# Mutating a minibinder against a nuclear transport factor 2 family protein

The binder covered a surface formed by one helix, several strands and the adjoining loops of its target, a nuclear transport factor 2 family protein from Betaproteobacteria. This surface mixed hydrophobic side chains with polar and charged ones.

Target sequence: MSTIEAAVDDLLNNRQLTAAEALDRHFGPTFRQRTNGSWDDRAAVLARAIQLRDVVEHATITVLDELAVGDRYAERHLIDLRHRDGTRTVQEVYLFAERDADGRFTRIEETAVVWRD

Starting binder, 74 residues: MTAVERLRELLAELEEARDAGAPEYDAQLLLIFARHTFRTYMKKYGGDGEPPEVKEVRRLFEEFKRVYEENFLN

Predicted complex (target, then binder):
Amino acid sequence: MSTIEAAVDDLLNNRQLTAAEALDRHFGPTFRQRTNGSWDDRAAVLARAIQLRDVVEHATITVLDELAVGDRYAERHLIDLRHRDGTRTVQEVYLFAERDADGRFTRIEETAVVWRD
Amino acid sequence: MTAVERLRELLAELEEARDAGAPEYDAQLLLIFARHTFRTYMKKYGGDGEPPEVKEVRRLFEEFKRVYEENFLN
Repeated sequence: MSTIEAAVDDLLNNRQLTAAEALDRHFGPTFRQRTNGSWDDRAAVLARAIQLRDVVEHATITVLDELAVGDRYAERHLIDLRHRDGTRTVQEVYLFAERDADGRFTRIEETAVVWRD
Repeated sequence: MTAVERLRELLAELEEARDAGAPEYDAQLLLIFARHTFRTYMKKYGGDGEPPEVKEVRRLFEEFKRVYEENFLN
């Protein structure tokens, strides 16, 4: 069963996988994602992951809250992105997700904001 | 794609996000890519003097930052 933390780790940190292999491990064939009101299909998510691998050195997720009932999953987390140019960004994310019978994500809907002190 | 072409593309996307009233989160990824493009180019080509291409890369990145700061930071 995939977790958000494991999916992000494979997509952004695990250089032993291609982005496509990481996506296949954690996301079903019909996966789609909504971020701040905009939908991305699976191909768009893959393209974004490829781009992020070029600029992100390491991504760290800290789970702040989570709930699961049946197939429905909800999580609040911080994601800390350390960039190759030495800068960092931190984002706070609230999401709802669904998984298929194989435990891969079929849908994520999220609101994300820039975290500043 | 050249650094100039990439920065022009990213600036156009940022302006589209601005015109759509998008929150900073949607623009932050564009900033990450623009900064990476700029720093990579300047590390390789940013020697003494500024030939026209170096000037244009710098101008585009400064314009990107100005649009970002004016429209996506509160």

All structures and outcomes were computed, so statements about binding describe the quality of a predicted interface, untested by experiment.

The starting binder engaged through its second helix. Its Leu29, Ile32, Phe33 and His36 met the target helix, its Tyr25 and Gln28 lay against the strands, and its Arg35 and Arg39 reached target Asp85. Each mutant of the binder was compared with the current lead, the best design up to that point.

## 1. Ile32→Phe + Arg39→Gly

In helix 2, Ile32 rested against target Val55 and His83, while Arg39 hydrogen-bonded to the backbone of target Asp85. The mutant ranked worse than the starting design. It could not be placed reliably, perhaps because the ring crowded the site or because glycine removed a contact and loosened the helix.

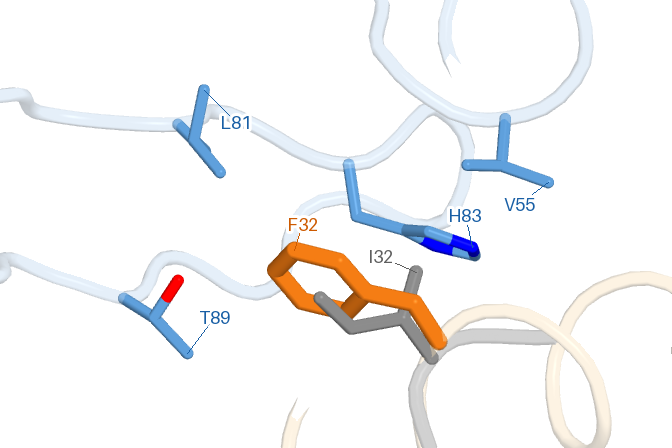
Ile32→Phe, with the old side chain gray, the new one orange, and target Val55, Leu81, His83 and Thr89 blue. These views use one predicted model apiece and draw its polar contacts as dashes; the text follows the consensus of the predictions, so the two can differ.

## 2. Glu24→Lys + Tyr68→Arg

Glu24 in helix 2 touched target Val114 and formed a salt bridge with target Arg116; Tyr68 in helix 3 had no consistent partner. Predicted binding was improved, and the mutant became the current lead.

The binder shifted. Arg68 formed a salt bridge with target Asp117, which binder Leu31 now also touched, and Arg39 reached target Thr87. Lys24 made no lasting contact, and binder Tyr25 lost its strand contacts. The new charge pair may explain the gain, although neither mutation was tested alone.

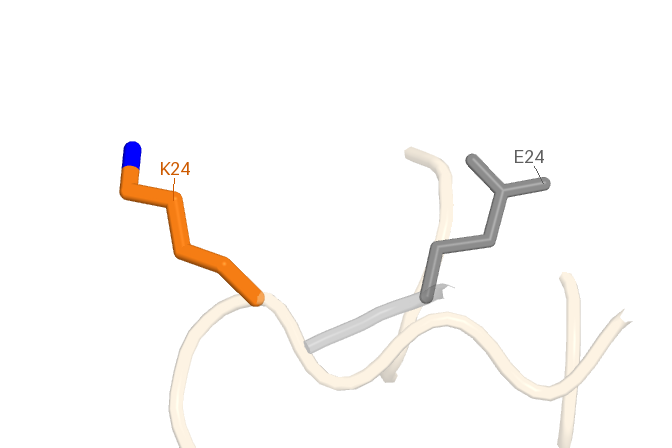
Glu24→Lys, with the old binder laid onto the new pose and no target residue close enough to draw.

## 3. Gln28→Thr

Gln28 in helix 2 lay across target Thr89, Gln91 and Val114. The threonine mutant was a better predicted binder and was carried forward. Thr28 kept only the contact with target Gln91, so a compact side chain may simply have fitted more easily against the strands.

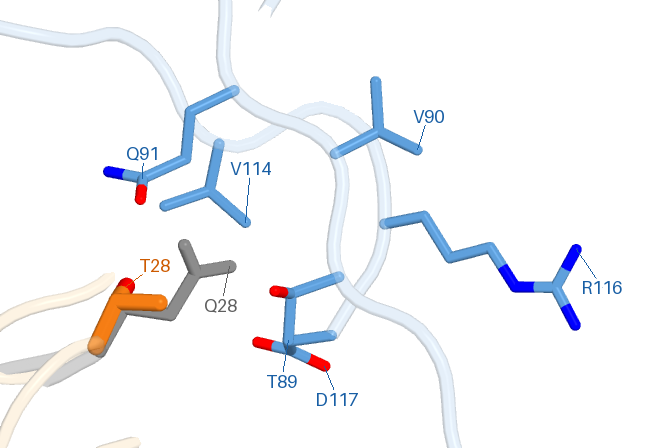
Gln28→Thr beside target Thr89, Gln91, Val114 and Asp117.

## 4. His36→Phe + Arg68→Tyr

His36 in helix 2 touched target Val55, and Arg68 paired with target Asp117. Predicted binding was greatly reduced, and no dependable binding mode emerged. Restoring tyrosine removed the charge needed for the salt bridge, a plausible cause, though Phe36 may have contributed.

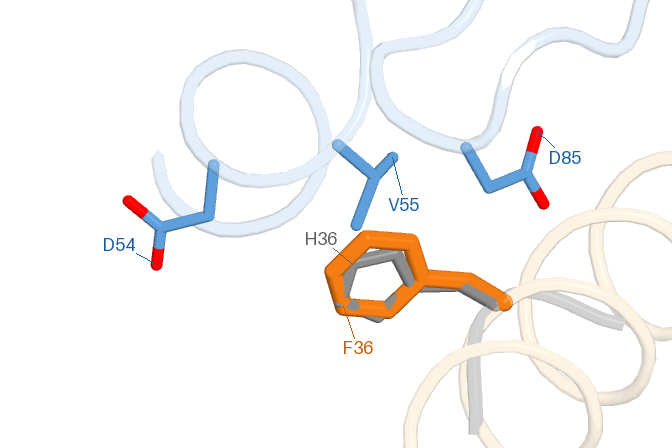
His36→Phe, laid onto the earlier pose, near target Asp54, Val55 and Asp85.

## 5. Pro23→Tyr + Lys24→Arg + Phe33→His

Loop residue Pro23 grazed target Asn36, to which Lys24 made a backbone hydrogen bond. Phe33 covered Gln51, Leu52 and Val55 of the target helix. This combination ranked far worse, and its position on the target was uncertain. A smaller, more polar histidine probably suited that largely hydrophobic patch poorly, but its effect was not isolated.

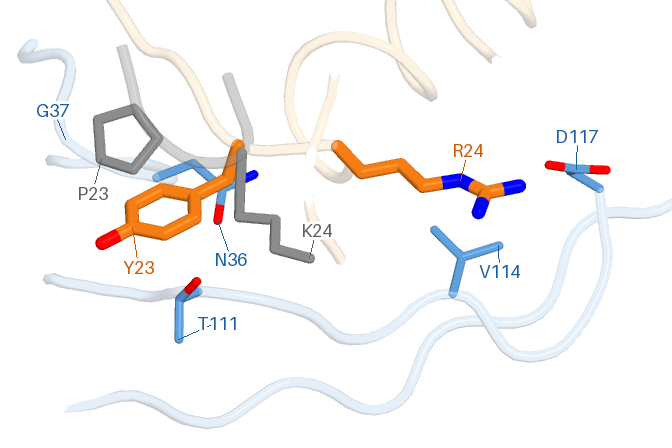
Pro23→Tyr + Lys24→Arg, laid onto the earlier pose, near target Asn36, Val114 and Asp117.

## 6. Leu29→Tyr

Leu29 in helix 2 sat against target Arg48 and Leu52. Tyrosine made the design a poorer predicted binder. Tyr29 kept the same partners, so the contacts did not explain the decline; in this setting its hydroxyl may have been partly buried without a compensating hydrogen bond.

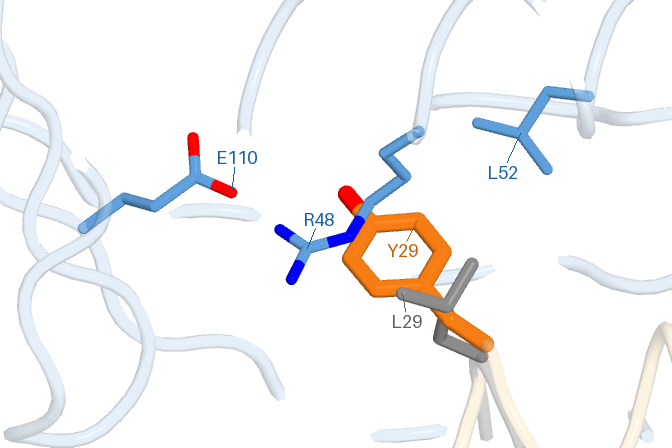
Leu29→Tyr beside target Arg48, Leu52 and Glu110.

## 7. Leu31→Ile + Ile32→Val

These helix 2 neighbours touched target Asp117 and His83, respectively. The pair of mutations was predicted to be severely damaging, leaving no well-defined complex. Valine may have underfilled the space at position 32, or the β-branched isoleucine may have strained the helix at position 31.

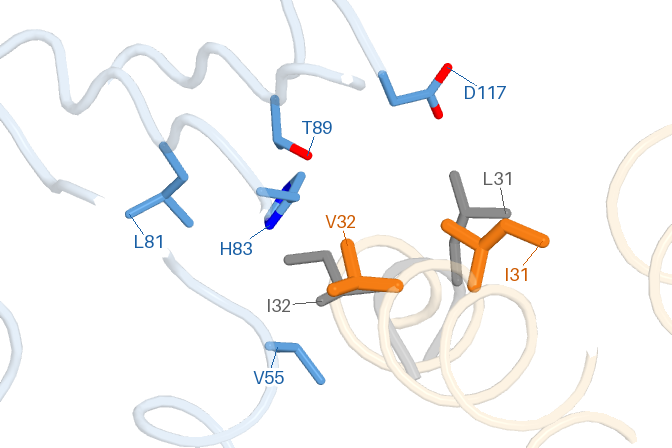
Leu31→Ile + Ile32→Val with target Val55, His83, Thr89 and Asp117.

## 8. Thr28→Asn + Asn74→Pro

Thr28 contacted target Gln91, whereas the binder's terminal Asn74 had no regular partner. The mutant ranked far worse. Asn28 touched target Val114 instead, Tyr25 regained target Gln91 and Ala112, and Arg35 hydrogen-bonded to the backbone of target Asp117. These added contacts did not account for the loss, which might reflect the low helix preference of asparagine or an effect of the proline.

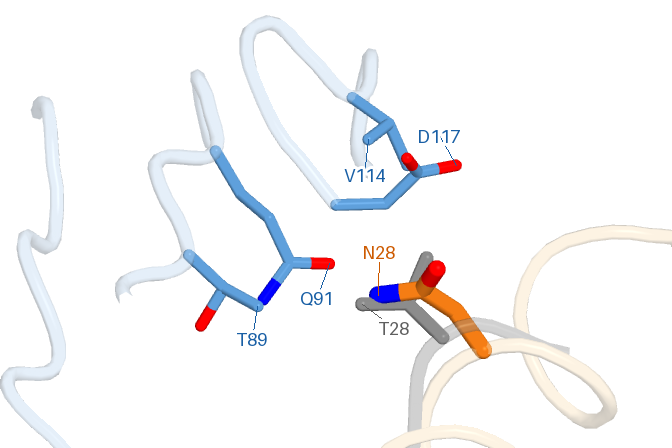
Thr28→Asn among target Thr89, Gln91, Val114 and Asp117.

## 9. Leu29→Phe + Phe33→Tyr + Leu73→Ala

Leu29 and Phe33 both lay on the target helix, sharing its Leu52, and Leu73 in the binder's tail brushed target Asp117. Predicted binding was sharply reduced. No trustworthy arrangement was found, possibly because enlarging two adjacent side chains overfilled the space against that helix.

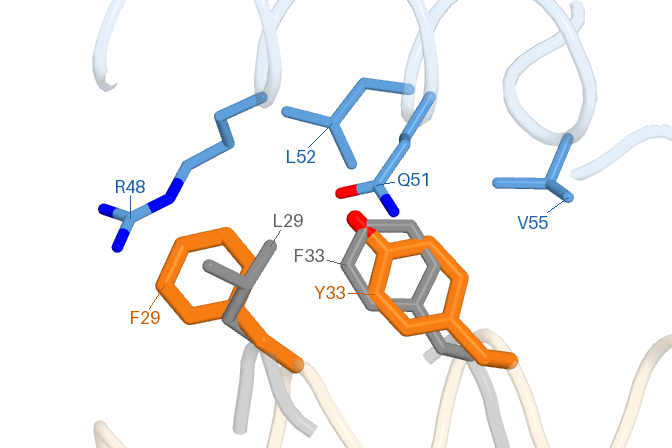
Leu29→Phe + Phe33→Tyr facing target Arg48, Gln51, Leu52 and Val55.

## 10. His36→Thr + Arg68→His

His36 leaned on target Val55, and Arg68 supplied the salt bridge to target Asp117. The result was a much poorer predicted binder with an unresolved placement. Histidine, shorter and mostly neutral, was probably a weak substitute for arginine, although position 36 had again changed alongside it.

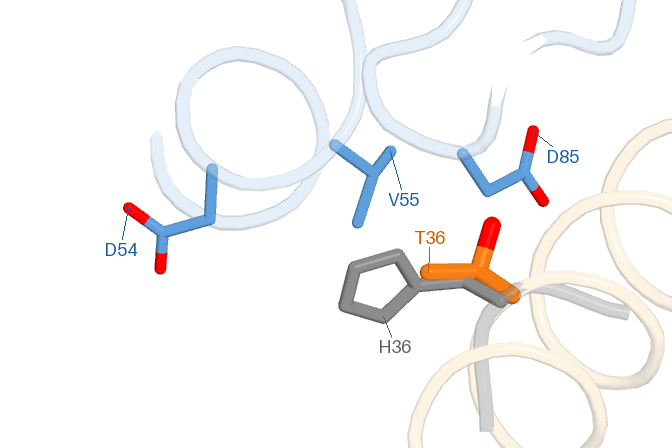
His36→Thr, laid onto the earlier pose, near target Asp54, Val55 and Asp85.

## 11. Ile32→His + Leu73→Arg

Ile32 met target His83, while Leu73 only skimmed target Asp117. These mutations were predicted to be highly damaging, and the new contacts could not be assigned. Placing a polar ring near target Val55 and Leu81 may have been costly; a role for binder Arg73 could not be excluded.

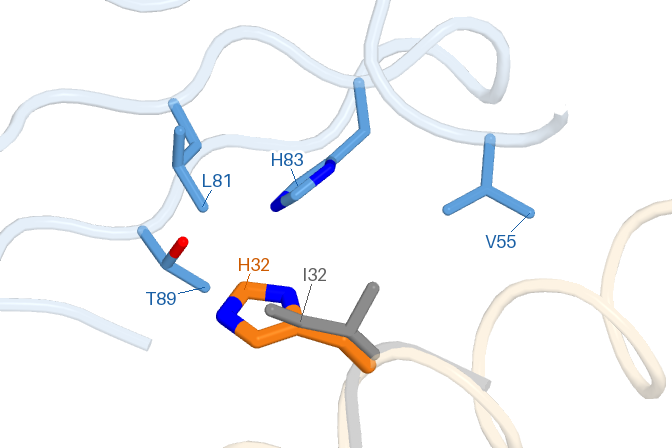
Ile32→His, laid onto the earlier pose, among target Val55, Leu81, His83 and Thr89.

## 12. Leu31→Glu + Arg68→Gln

Both original residues contacted target Asp117. The mutant ranked far worse and lacked a reliable pose. Adding a negative charge while removing a positive one probably made this part of the binder repel the aspartate.

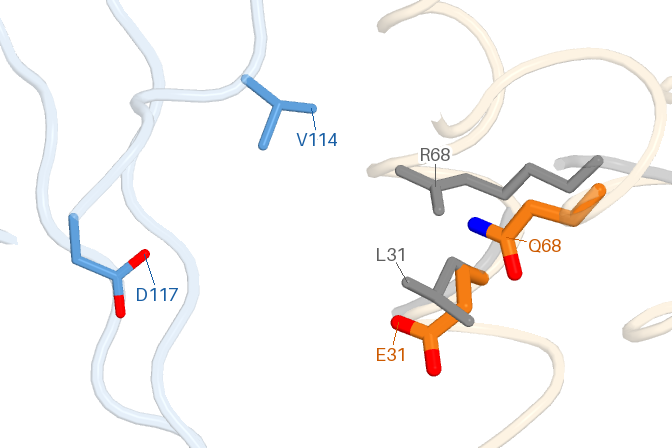
Leu31→Glu + Arg68→Gln near target Val114 and Asp117.

## 13. Met1→Glu + Pro23→Asp + Leu29→Tyr

Terminal Met1 had no persistent contact, Pro23 lightly touched target Asn36, and Leu29 rested on target Arg48 and Leu52. Predicted binding was greatly improved, making this mutant the current lead.

Asp23 settled against target Asn36 and hydrogen-bonded to it. Tyr29 kept the leucine's partners and added a hydrogen bond to target Gln51, while binder Glu1 remained unengaged. Lys24 gained a salt bridge with target Asp117, and Tyr25 met target Gln91 and Ala112 as Thr28 lost its contact with the former.

Because Leu29→Tyr alone had ranked worse, its effect appeared to depend on context. Replacing the loop proline may have let helix 2 sit so that the tyrosine hydroxyl found a partner, but no single mutation could be credited.

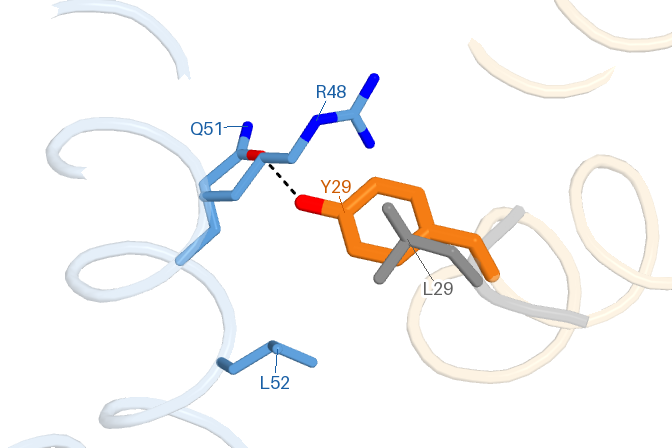
Leu29→Tyr with target Arg48, Gln51 and Leu52.

## 14. Tyr25→Phe

Tyr25 in helix 2 lay on target Thr35, Gln91 and Ala112. Removing its hydroxyl gave a far poorer predicted binder. Phe25 retained those partners and Thr28 gained contact with target Asp117, leaving the loss unexplained by contacts. The hydroxyl may have suited the partly polar surroundings, although no hydrogen bond was identified.

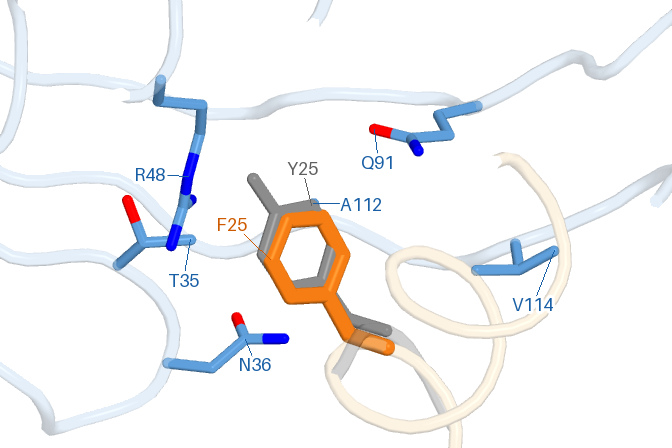
Tyr25→Phe beside target Thr35, Asn36, Gln91 and Ala112.

## 15. Asp26→Glu

Asp26, early in helix 2, had no stable contact with the target. Lengthening it reduced predicted binding. Glu26 nevertheless formed a salt bridge with target Arg48, Arg35 formed one with target Asp85, and Thr28 and Arg68 gained packing against target Asp117. The cause was unclear, though such charge pairs may not repay the cost of shedding water and immobilizing side chains.

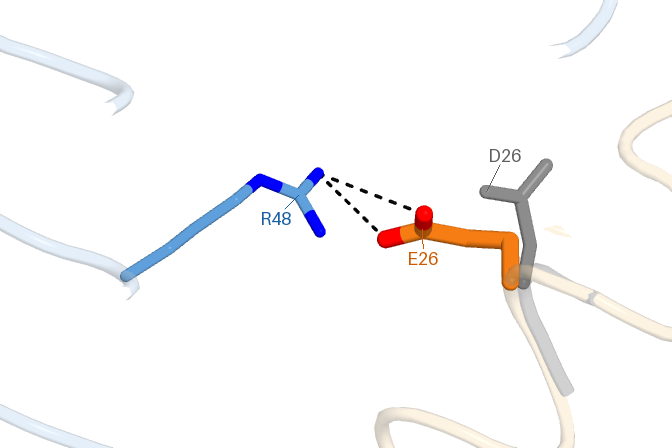
Asp26→Glu next to target Arg48.

## 16. Ala27→Gly + Pro51→Ser + Lys65→Glu

These binder residues, in helix 2, a loop and helix 3 respectively, made no sustained contact with the target. Changing them was predicted to be very damaging, and the binder's placement became uncertain. The effect was probably indirect, since introducing glycine and removing proline both add backbone flexibility.

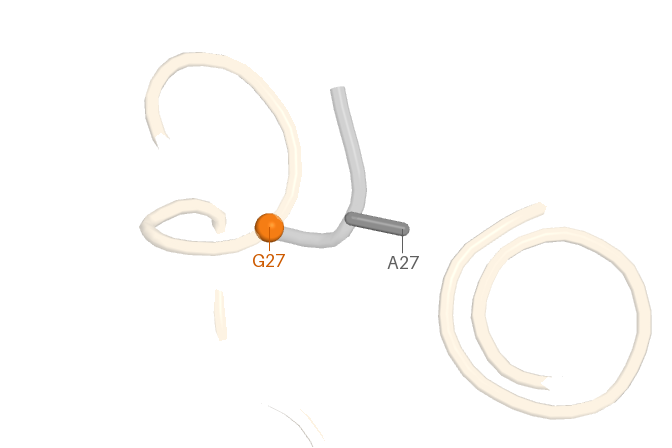
Ala27→Gly, with no target residue close enough to draw.

## 17. Asp23→Glu + Tyr25→His + Arg68→Glu

Asp23 hydrogen-bonded to target Asn36, Tyr25 covered the target strands, and Arg68 paired with target Asp117. Predicted binding was strongly reduced, with no convincing complex. Charge reversal beside the aspartate was a likely contributor, but all three mutations altered interface residues.

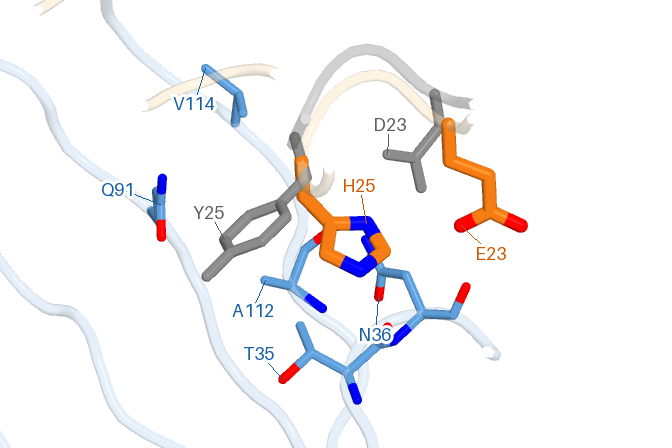
Asp23→Glu + Tyr25→His, laid onto the earlier pose, near target Thr35, Asn36, Gln91 and Ala112.

## 18. Ala27→Gly + Pro51→Ser

Neither Ala27 nor Pro51 consistently touched the target, and this time binder Lys65 was retained. The mutant ranked far worse and could not be positioned with confidence. Lys65→Glu was therefore not required for the loss, which plausibly arose from a less stable helix, a looser loop or both.

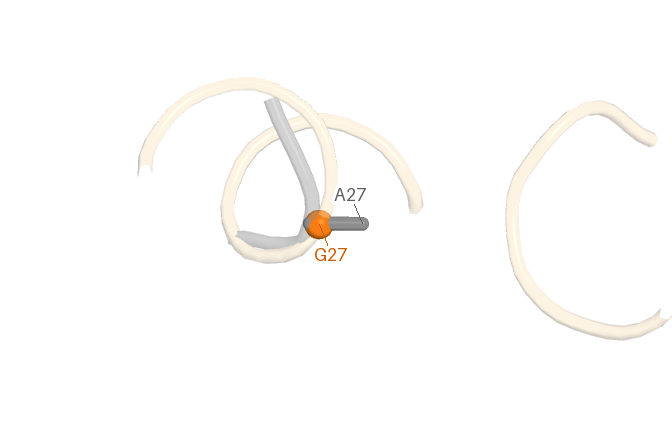
Ala27→Gly, laid onto the earlier pose, with no target residue close enough to draw.

## The final design

Mutant 13 was the best overall, ranking far better than the start, and its interface was predicted with confidence. It carried Met1→Glu + Pro23→Asp + Glu24→Lys + Gln28→Thr + Leu29→Tyr + Tyr68→Arg.

Final sequence: ETAVERLRELLAELEEARDAGADKYDATYLLIFARHTFRTYMKKYGGDGEPPEVKEVRRLFEEFKRVREENFLN

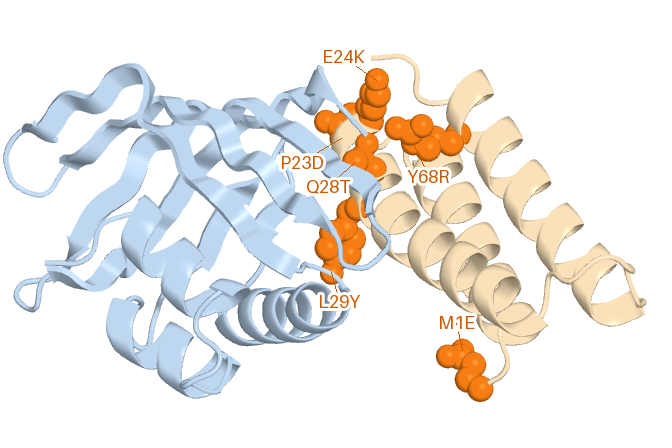
The final complex, with the target pale blue, the binder pale orange and side chains that differ from the start as orange spheres.

## What the target wants from a binder

The predictions favored an aromatic and hydrophobic face on helix 2: Tyr25 on target Thr35, Gln91 and Ala112; Ile32 among target Val55, His83 and Thr89; and Phe33 on target Gln51, Leu52 and Val55. Single mutations supported tyrosine over phenylalanine at position 25 and compact threonine over glutamine at position 28. Binder Tyr29 was favored only alongside Glu1 and Asp23, where it hydrogen-bonded to target Gln51.

Around this face, the predictions favored complementary polar groups. Binder Lys24 and Arg68 offered positive charge to target Asp117, which binder Thr28 and Leu31 also contacted. Asp23, Arg35 and Arg39 hydrogen-bonded to target Asn36, Thr87 and the Asp85 backbone, respectively, while His36 bordered target Val55.

Judging from combined mutations, the changes to avoid were resizing or adding polarity at binder positions 32 and 33, removing positive charge near target Asp117, and adding backbone flexibility, even at residues that did not touch the target. Extra contacts alone, including salt bridges, did not ensure better predicted binding.